# Editing a minibinder against a bacterial thioesterase

The target is a bacterial thioesterase, an enzyme that hydrolyzes thioester bonds. Its site combines an exposed strand, a neighboring helix and the surrounding loops, and the 86-residue binder meets it with a strand and a helix of its own.

Target sequence: MSQIYRYELTVSEGTIDENGHVNNVEYLRWMLDAAVLHSESLGCTDATRAIDATWVVRTHRIEYLRPAFAGEKIVVVTWVSNFRRVQSLRKYKVIRVKDKAVLAEGETDWVFVNAKTGKLRSIPKDILALFEVLPHEKEAEVLKYLHN

Starting binder: SLRRELRRAEREARRQFRKTLRKARKNPNKNSFSFEVEVYDPDGGLIFDFDLPFRAPGRNLEKVIREIFEFLLEQIRRFFRRLRRR

Here is the predicted structure of the unmutated complex.
Amino acid sequence: MSQIYRYELTVSEGTIDENGHVNNVEYLRWMLDAAVLHSESLGCTDATRAIDATWVVRTHRIEYLRPAFAGEKIVVVTWVSNFRRVQSLRKYKVIRVKDKAVLAEGETDWVFVNAKTGKLRSIPKDILALFEVLPHEKEAEVLKYLHN
Amino acid sequence: SLRRELRRAEREARRQFRKTLRKARKNPNKNSFSFEVEVYDPDGGLIFDFDLPFRAPGRNLEKVIREIFEFLLEQIRRFFRRLRRR
């Protein structure tokens, strides 16, 4: 099982704003898409739905570092940094493939809720077990291979 | 109803958007902002709290704030769609 999920995409013409840059909202969409794809690939999405729960974003932090342009190849790397009783901390880097530049960084606090009421629920151990977390203190060791 | 709660959440997001725009106009060199939308059930319990802090160095902060607001609306709508699918 991989701690890191990679979401590859090519910047489309339809995401470009009037200034010739990718709209800032697209970075947020890319990050959240990567998180959903990672959870689906591990069976988390199905397991969560099976118990009438869902994950929702409580906090998403983003830092915009460099612009992106149409036709550029992008990889979003994402991982879960930790779990708490009702939430997980997920991190992201948006990376341009050609020069390895980090275009944006982000963090999401995902909270586990009852799907019908939206109220917080404890995360079951069998859902926690689907993920291999990458704690902050181990990030440098694991992420150094992204430059290769 | 869920539709009524969605509209309340959207109105809250719009209030926070206007507040954020006013702050940006007063502080044109500030590059950190946040939106927060809280959704309560009829008993007053907090059932959803969405907070989106961002940093966007640059002089077109109003454009960034508008784009982030549209993203926040999209996330609120996705949340309520998930509630209805069950």

All structures and effects on binding here are computed, and none has been tested by experiment. Each round edits the parent sequence, the best binder so far, and edits carry forward only if they improve on it.

## Round 1: Glu67Arg

The binder's helical Glu67 rests against target Asn23 and hydrogen-bonds to Asn24, including its backbone. Is Glu67Arg bad news for binding?

Yes, the prediction is bad news. The binder has no reliable placement, so new contacts cannot be read. Arginine probably cannot replace glutamate as a hydrogen-bond acceptor.

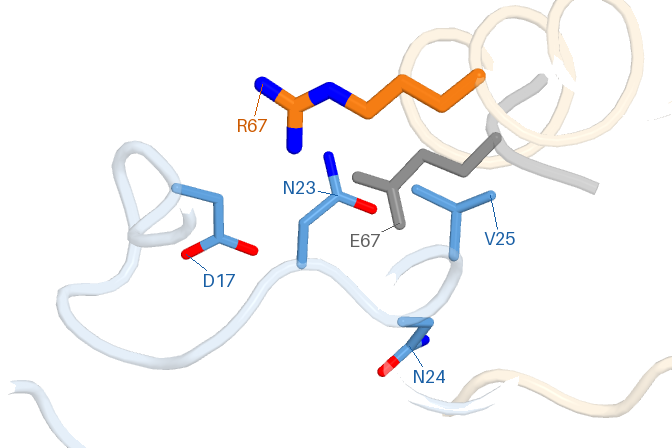
Glu67Arg, with the old side chain gray, the new one orange, and target Asp17, Asn23, Asn24 and Val25 blue. Only one of the repeated predictions is pictured each time, with dashes for its possible hydrogen bonds; the text follows the consensus of the predictions, so the two can differ.

## Round 2: Phe48Tyr/Arg55Phe

On the binder's strand, Phe48 touches target Val56, while Arg55 pairs with the backbone of target Ile62 and Tyr64 and forms a salt bridge with Glu63. Is the Phe48Tyr/Arg55Phe variant a stronger binder than the parent sequence?

No, it is predicted to be weaker, and its position on the target is uncertain. Phenylalanine cannot keep the salt bridge, but either edit could be responsible.

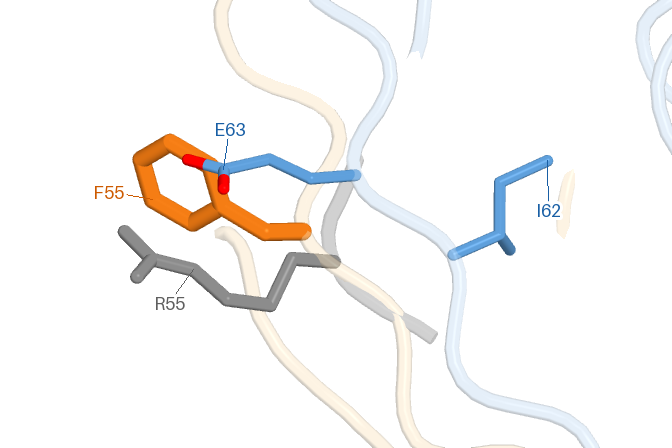
Arg55Phe beside target Ile62 and Glu63.

## Round 3: Pro53Glu/Arg86His

Binder Pro53, in the strand, touches target Thr59 and Arg61 and pairs with Ile62. The binder's terminal Arg86 forms a salt bridge with target Asp52 and touches Lys116. Tighter or looser binding after Pro53Glu/Arg86His?

Tighter, as modeled, and both edits carry forward. Glu53 adds a backbone hydrogen bond with target His60, while His86 lies against target Ala115 and Lys116. Replacing proline frees a backbone NH, which plausibly improves strand pairing, though neither edit is tested alone.

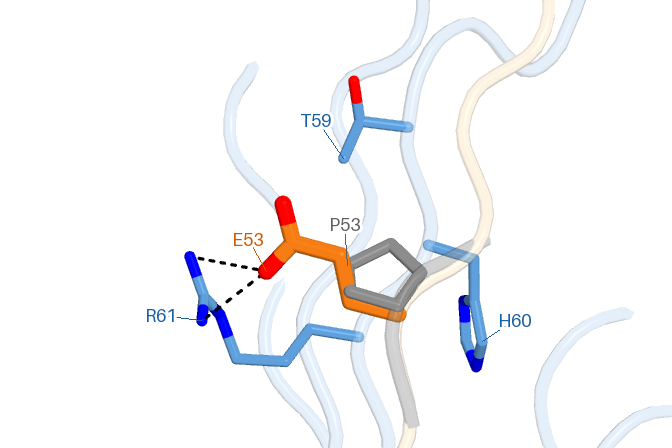
Pro53Glu beside target Thr59, His60 and Arg61.

## Round 4: Asp51Thr/Glu67Val

Binder Asp51 pairs with the backbone of target Arg58 and His60, and binder Glu67 now hydrogen-bonds to target Asn23 and Asn24. Is Asp51Thr/Glu67Val bad news for binding?

Yes, it is expected to be. Thr51 preserves the strand pairing, whereas Val67 touches target Asn23 and Val25 without hydrogen bonding. That loss is the likelier cause, although the edits are not separated.

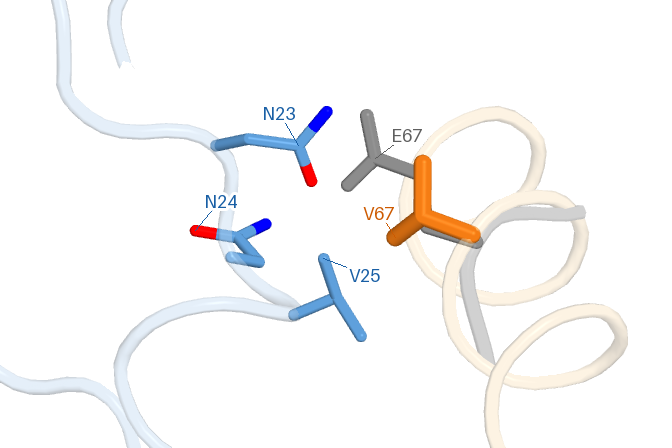
Glu67Val beside target Asn23, Asn24 and Val25.

## Round 5: Val64Thr

Val64, on the binder's helix, sits against target Asn24. Does Val64Thr make a stronger binder than the parent sequence?

No, a weaker one by prediction. Thr64 gains a hydrogen bond to Asn24, but the binder loses links from Arg55 to target Glu63, Arg59 to target Tyr64 and Glu67 to target Asn23. The hydroxyl may unsettle the surrounding polar network.

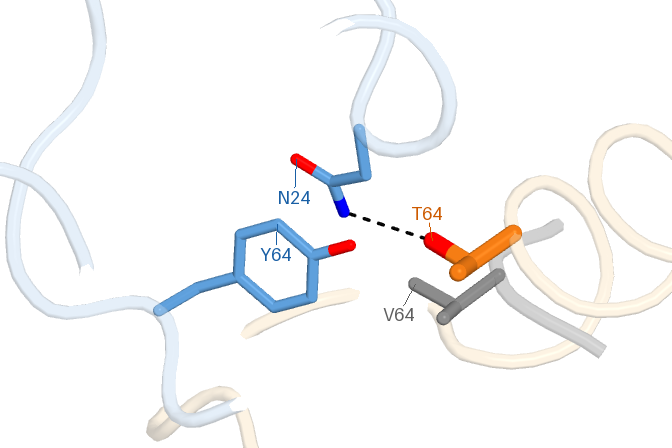
Val64Thr beside target Asn24 and Tyr64.

## Round 6: Glu67Met

Binder Glu67 hydrogen-bonds to target Asn23 and Asn24 at the start of the target's helix. Tighter or looser binding after Glu67Met?

Far looser, as computed, with no dependable bound arrangement. Methionine has similar reach but no oxygen at its tip, suggesting that length alone is insufficient.

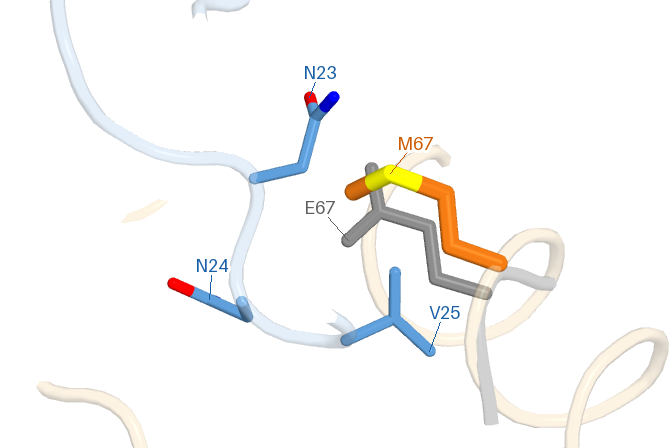
Glu67Met beside target Asn23, Asn24 and Val25.

## Round 7: Lys63His/Phe71Val

On the binder's helix, Lys63 forms a salt bridge with target Asp17, and Phe71 nestles among target Val25, Leu28 and Leu32. Is Lys63His/Phe71Val bad news for binding?

Yes, the prediction is very bad news, and the binder cannot be placed reliably. Histidine is mostly uncharged and valine covers less hydrophobic surface, so both edits may contribute.

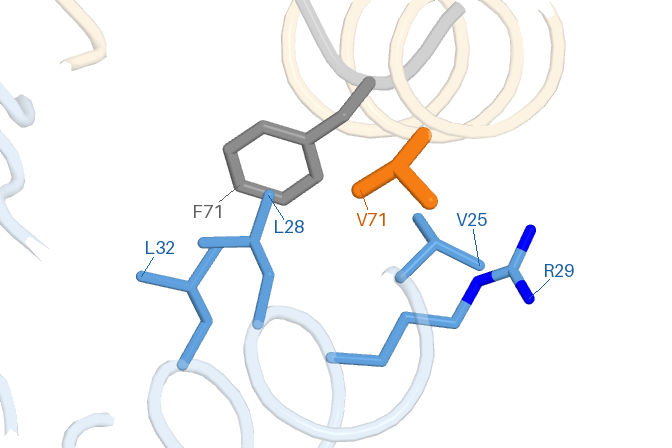
Phe71Val beside target Val25, Leu28, Arg29 and Leu32.

## Round 8: Asp41Glu/Glu67Asn

The binder's loop residue Asp41 grazes target Lys119, while its Glu67 bonds to target Asn23 and Asn24. Is the Asp41Glu/Glu67Asn variant stronger than the parent sequence?

No, it is modeled as weaker. Glu41 gains a salt bridge with Lys119, but Asn67 bonds only to Asn23. Asparagine may be too short to reach Asn24, though the paired edit leaves this uncertain.

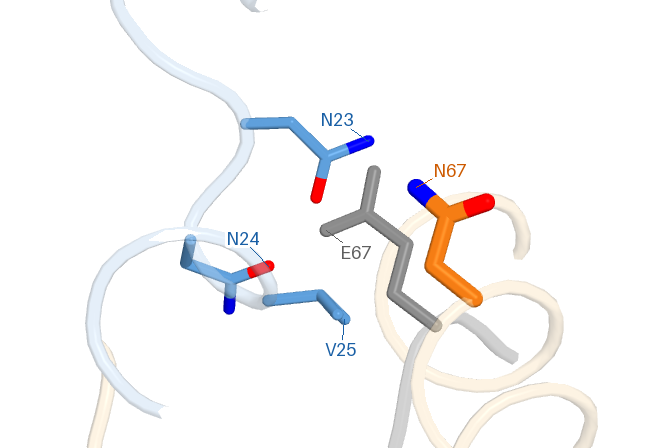
Glu67Asn beside target Asn23, Asn24 and Val25.

## Round 9: Lys63His

Binder Lys63 pairs its positive charge with target Asp17. Tighter or looser binding after Lys63His alone?

Looser, by prediction. His63 hydrogen-bonds to target Asp17 and Asn19 and touches Glu18, but these contacts apparently cannot replace a salt bridge to this acidic loop.

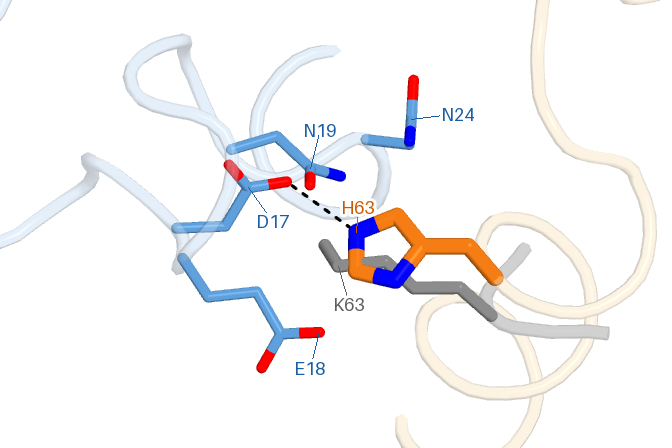
Lys63His beside target Asp17, Glu18, Asn19 and Asn24.

## Round 10: Asn60Asp

Asn60 lies in a binder loop and makes no lasting contact with the target. Is Asn60Asp bad news for binding?

No, the prediction is good news, and the edit joins the parent sequence. Asp60 likewise has no consistent partner, and binder Phe79 loses contact with target Val56. The contacts do not explain the gain.

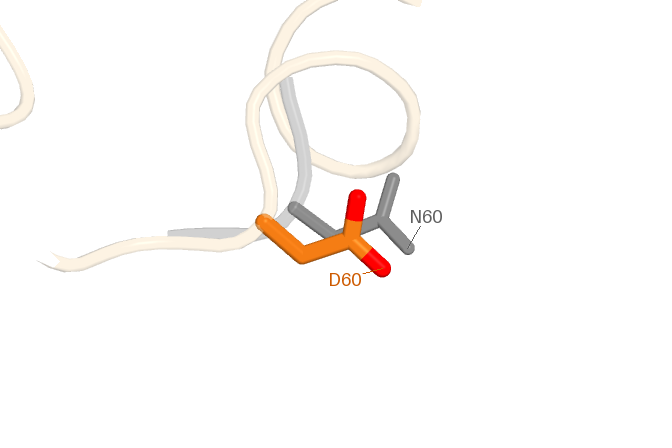
Asn60Asp, with no target residue close enough to draw.

## Round 11: Gln75Trp

Gln75, on the binder's helix, only brushes target Leu32. Is the Gln75Trp variant a stronger binder than the parent sequence?

No, it is computed to be much weaker. Trp75 reaches target Val57, and contacts appear elsewhere, including binder Phe79 with target Val56. These gains leave the result unexplained, though the large ring may fit poorly.

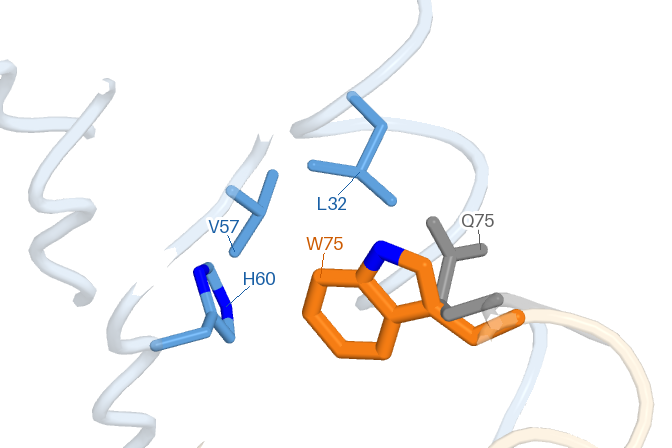
Gln75Trp beside target Leu32, Val57 and His60.

## Round 12: Glu74Lys

Glu74, on the binder's helix, forms a salt bridge with target Arg29. Tighter or looser binding after Glu74Lys?

Much looser, as modeled. Lys74 puts a positive charge near Arg29, and binder Ile68 loses contact with target Leu28. Turning attraction into repulsion is the likely cause.

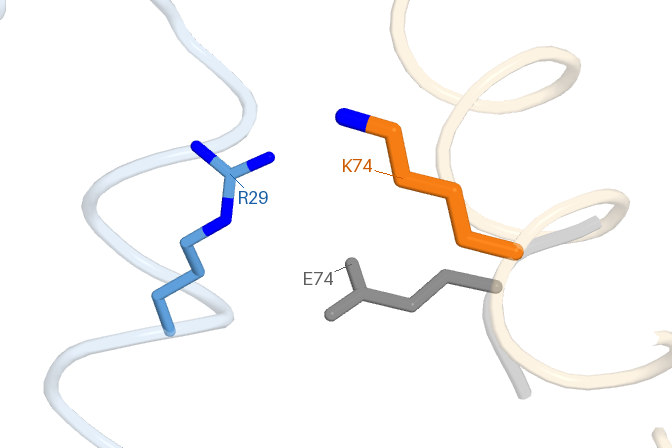
Glu74Lys beside target Arg29.

## Round 13: Ala56Pro/Arg59Val

The binder's loop residues Ala56 and Arg59 lean on target Tyr64, and Arg59 also hydrogen-bonds to target Asn24 and the backbone of Arg66. Is Ala56Pro/Arg59Val bad news for binding?

Yes, a large loss is predicted. Pro56 only skims Tyr64, Val59 has no stable target contact, and binder Arg55 loses its salt bridge. Losing arginine's reach probably matters, though proline may also reshape the loop.

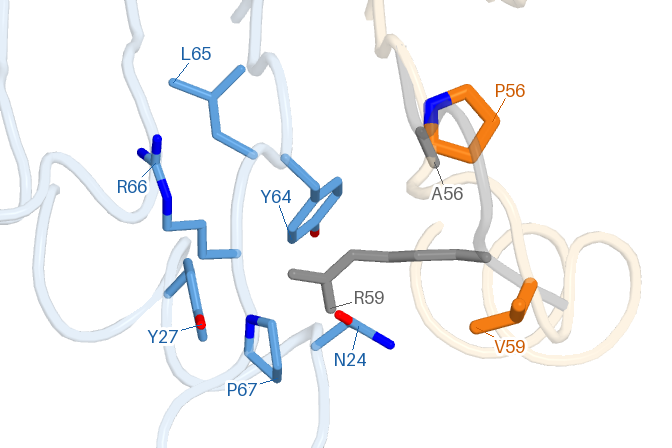
Ala56Pro/Arg59Val near target Asn24, Tyr64 and Arg66.

## Round 14: Glu53Tyr

Binder Glu53 pairs with the backbone of target His60 and Ile62 and lies against Arg61. Does Glu53Tyr make a stronger binder than the parent sequence?

No, it is predicted to be about equivalent, so Glu53 stays. Tyr53 keeps the same contacts, suggesting that the backbone matters more here than a negative charge.

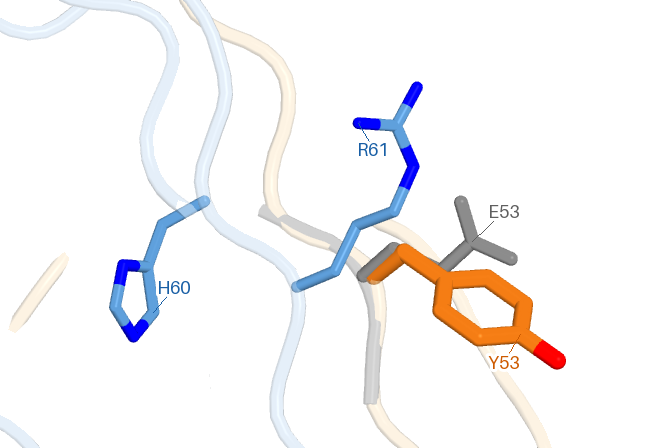
Glu53Tyr beside target His60 and Arg61.

## Round 15: Glu53Asp/Phe54Tyr

Binder Glu53 pairs with the target's strand, and its neighbor Phe54 lightly touches target Ile62 and Tyr64. Tighter or looser binding after Glu53Asp/Phe54Tyr?

Far looser, by prediction. Asp53 keeps the pairing, Tyr54 hydrogen-bonds to target Asn24, and binder Arg59 trades its bond to target Arg66 for one to Tyr64. The hydroxyl may disturb this network, or aspartate may suit the strand poorly; the effects are not separated.

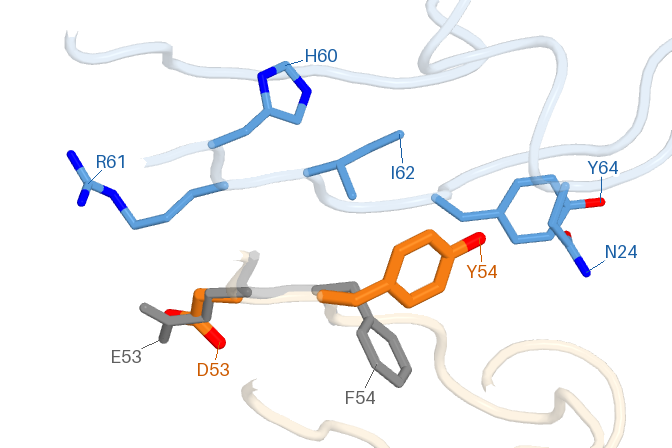
Glu53Asp/Phe54Tyr beside target Asn24, His60, Arg61, Ile62 and Tyr64.

## Round 16: Arg82Met

Arg82, near the end of the binder's helix, hydrogen-bonds to the backbone of target Trp55. Is Arg82Met bad news for binding?

No, the computed result is good news, and the edit is kept. Met82 settles against target Thr54 and Ala115, while binder Phe79 gains contact with target Val56 and Gly118. A flexible nonpolar side chain seems to suit this patch better.

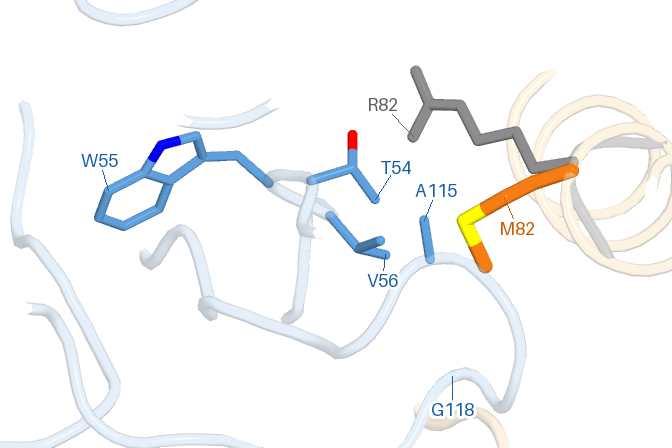
Arg82Met beside target Thr54, Trp55, Val56, Ala115 and Gly118.

## Round 17: Glu67Gln

Binder Glu67 bonds to target Asn24 but now sits near the like charge of target Asp17. Is the Glu67Gln variant stronger than the parent sequence?

No, it is modeled as roughly equivalent, so Glu67 stays. Gln67 preserves the hydrogen bonds to Asn24, including its backbone. Alongside the earlier substitutions, this suggests the position needs an acceptor at glutamate's reach, with charge optional.

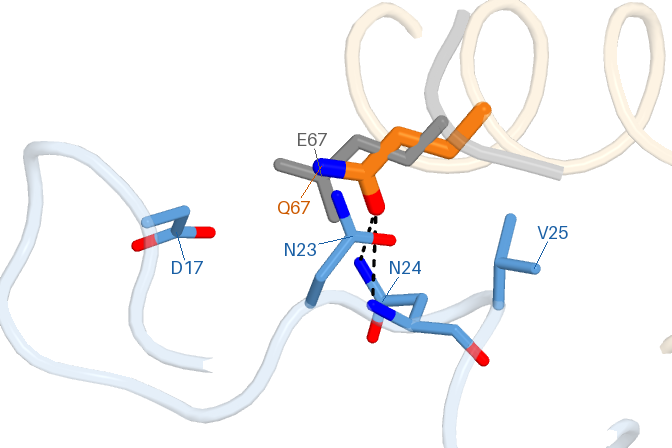
Glu67Gln beside target Asp17, Asn23, Asn24 and Val25.

## Round 18: Phe50Val/Val64Thr

Phe50 on the binder's strand rests on target Val57, and binder Val64 on target Asn24. Tighter or looser binding after Phe50Val/Val64Thr?

Much looser, as computed. Val50 hardly reaches the target, and Thr64 bonds to Asn24 while binder Glu67 loses a hydrogen bond there. Threonine again appears to disrupt the polar network, and the smaller Val50 may add to the cost.

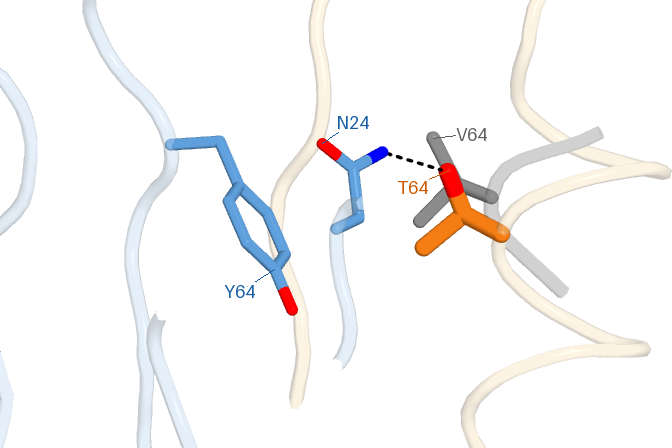
Val64Thr beside target Asn24 and Tyr64.

## Round 19: Phe50Val/Gln75Leu

Binder Phe50 contacts target Val57, while binder Gln75 just grazes target Leu32 and Val57. Is Phe50Val/Gln75Leu bad news for binding?

No, the prediction is neither good nor bad, and the parent sequence stays. Val50 largely gives up Val57, but Leu75 now lies against it. Leucine may compensate for the missing ring, or Phe50 may simply contribute little.

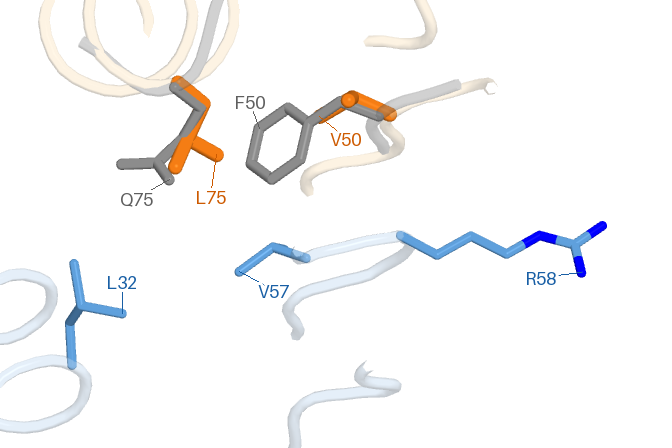
Phe50Val/Gln75Leu beside target Leu32, Val57 and Arg58.

## Which design comes out best?

The design from round 16, carrying Pro53Glu/Asn60Asp/Arg82Met/Arg86His, is predicted to bind far better than the start, and its interface is modeled with confidence.

Final binder: SLRRELRRAEREARRQFRKTLRKARKNPNKNSFSFEVEVYDPDGGLIFDFDLEFRAPGRDLEKVIREIFEFLLEQIRRFFRMLRRH

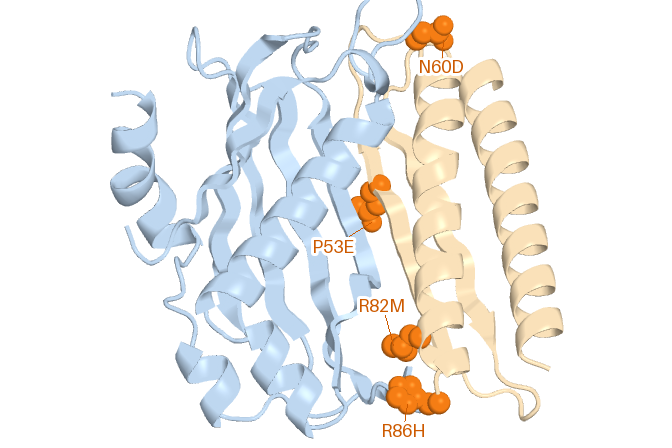
The final complex, with the target pale blue, the binder pale orange and side chains that differ from the start as orange spheres.

## What does this target want from a binder?

The predictions favor a binder strand whose positions 51, 53 and 55 pair with the target's backbone from Arg58 to Tyr64. Position 53 accepts glutamate or tyrosine, both of which offer the backbone NH that proline lacks. Binder Arg55 and Arg59 seem worth keeping, though each is changed only alongside another edit.

On the binder's helix, they favor a positive charge at 63 for target Asp17, a negative charge at 74 for target Arg29, and glutamate or glutamine at 67 for target Asn24. Nonpolar side chains appear to suit the rest: valine at 64, methionine at 82 and probably phenylalanine at 71. Aspartate at loop position 60 also helps, for reasons the contacts do not reveal.

The predictions disfavor reversing the charge at binder position 74, shortening or removing the acceptor at 67, and placing tryptophan at 75. Designs that add a hydroxyl beside target Asn24 also fare worse, a reminder that a new hydrogen bond can come at the expense of existing ones.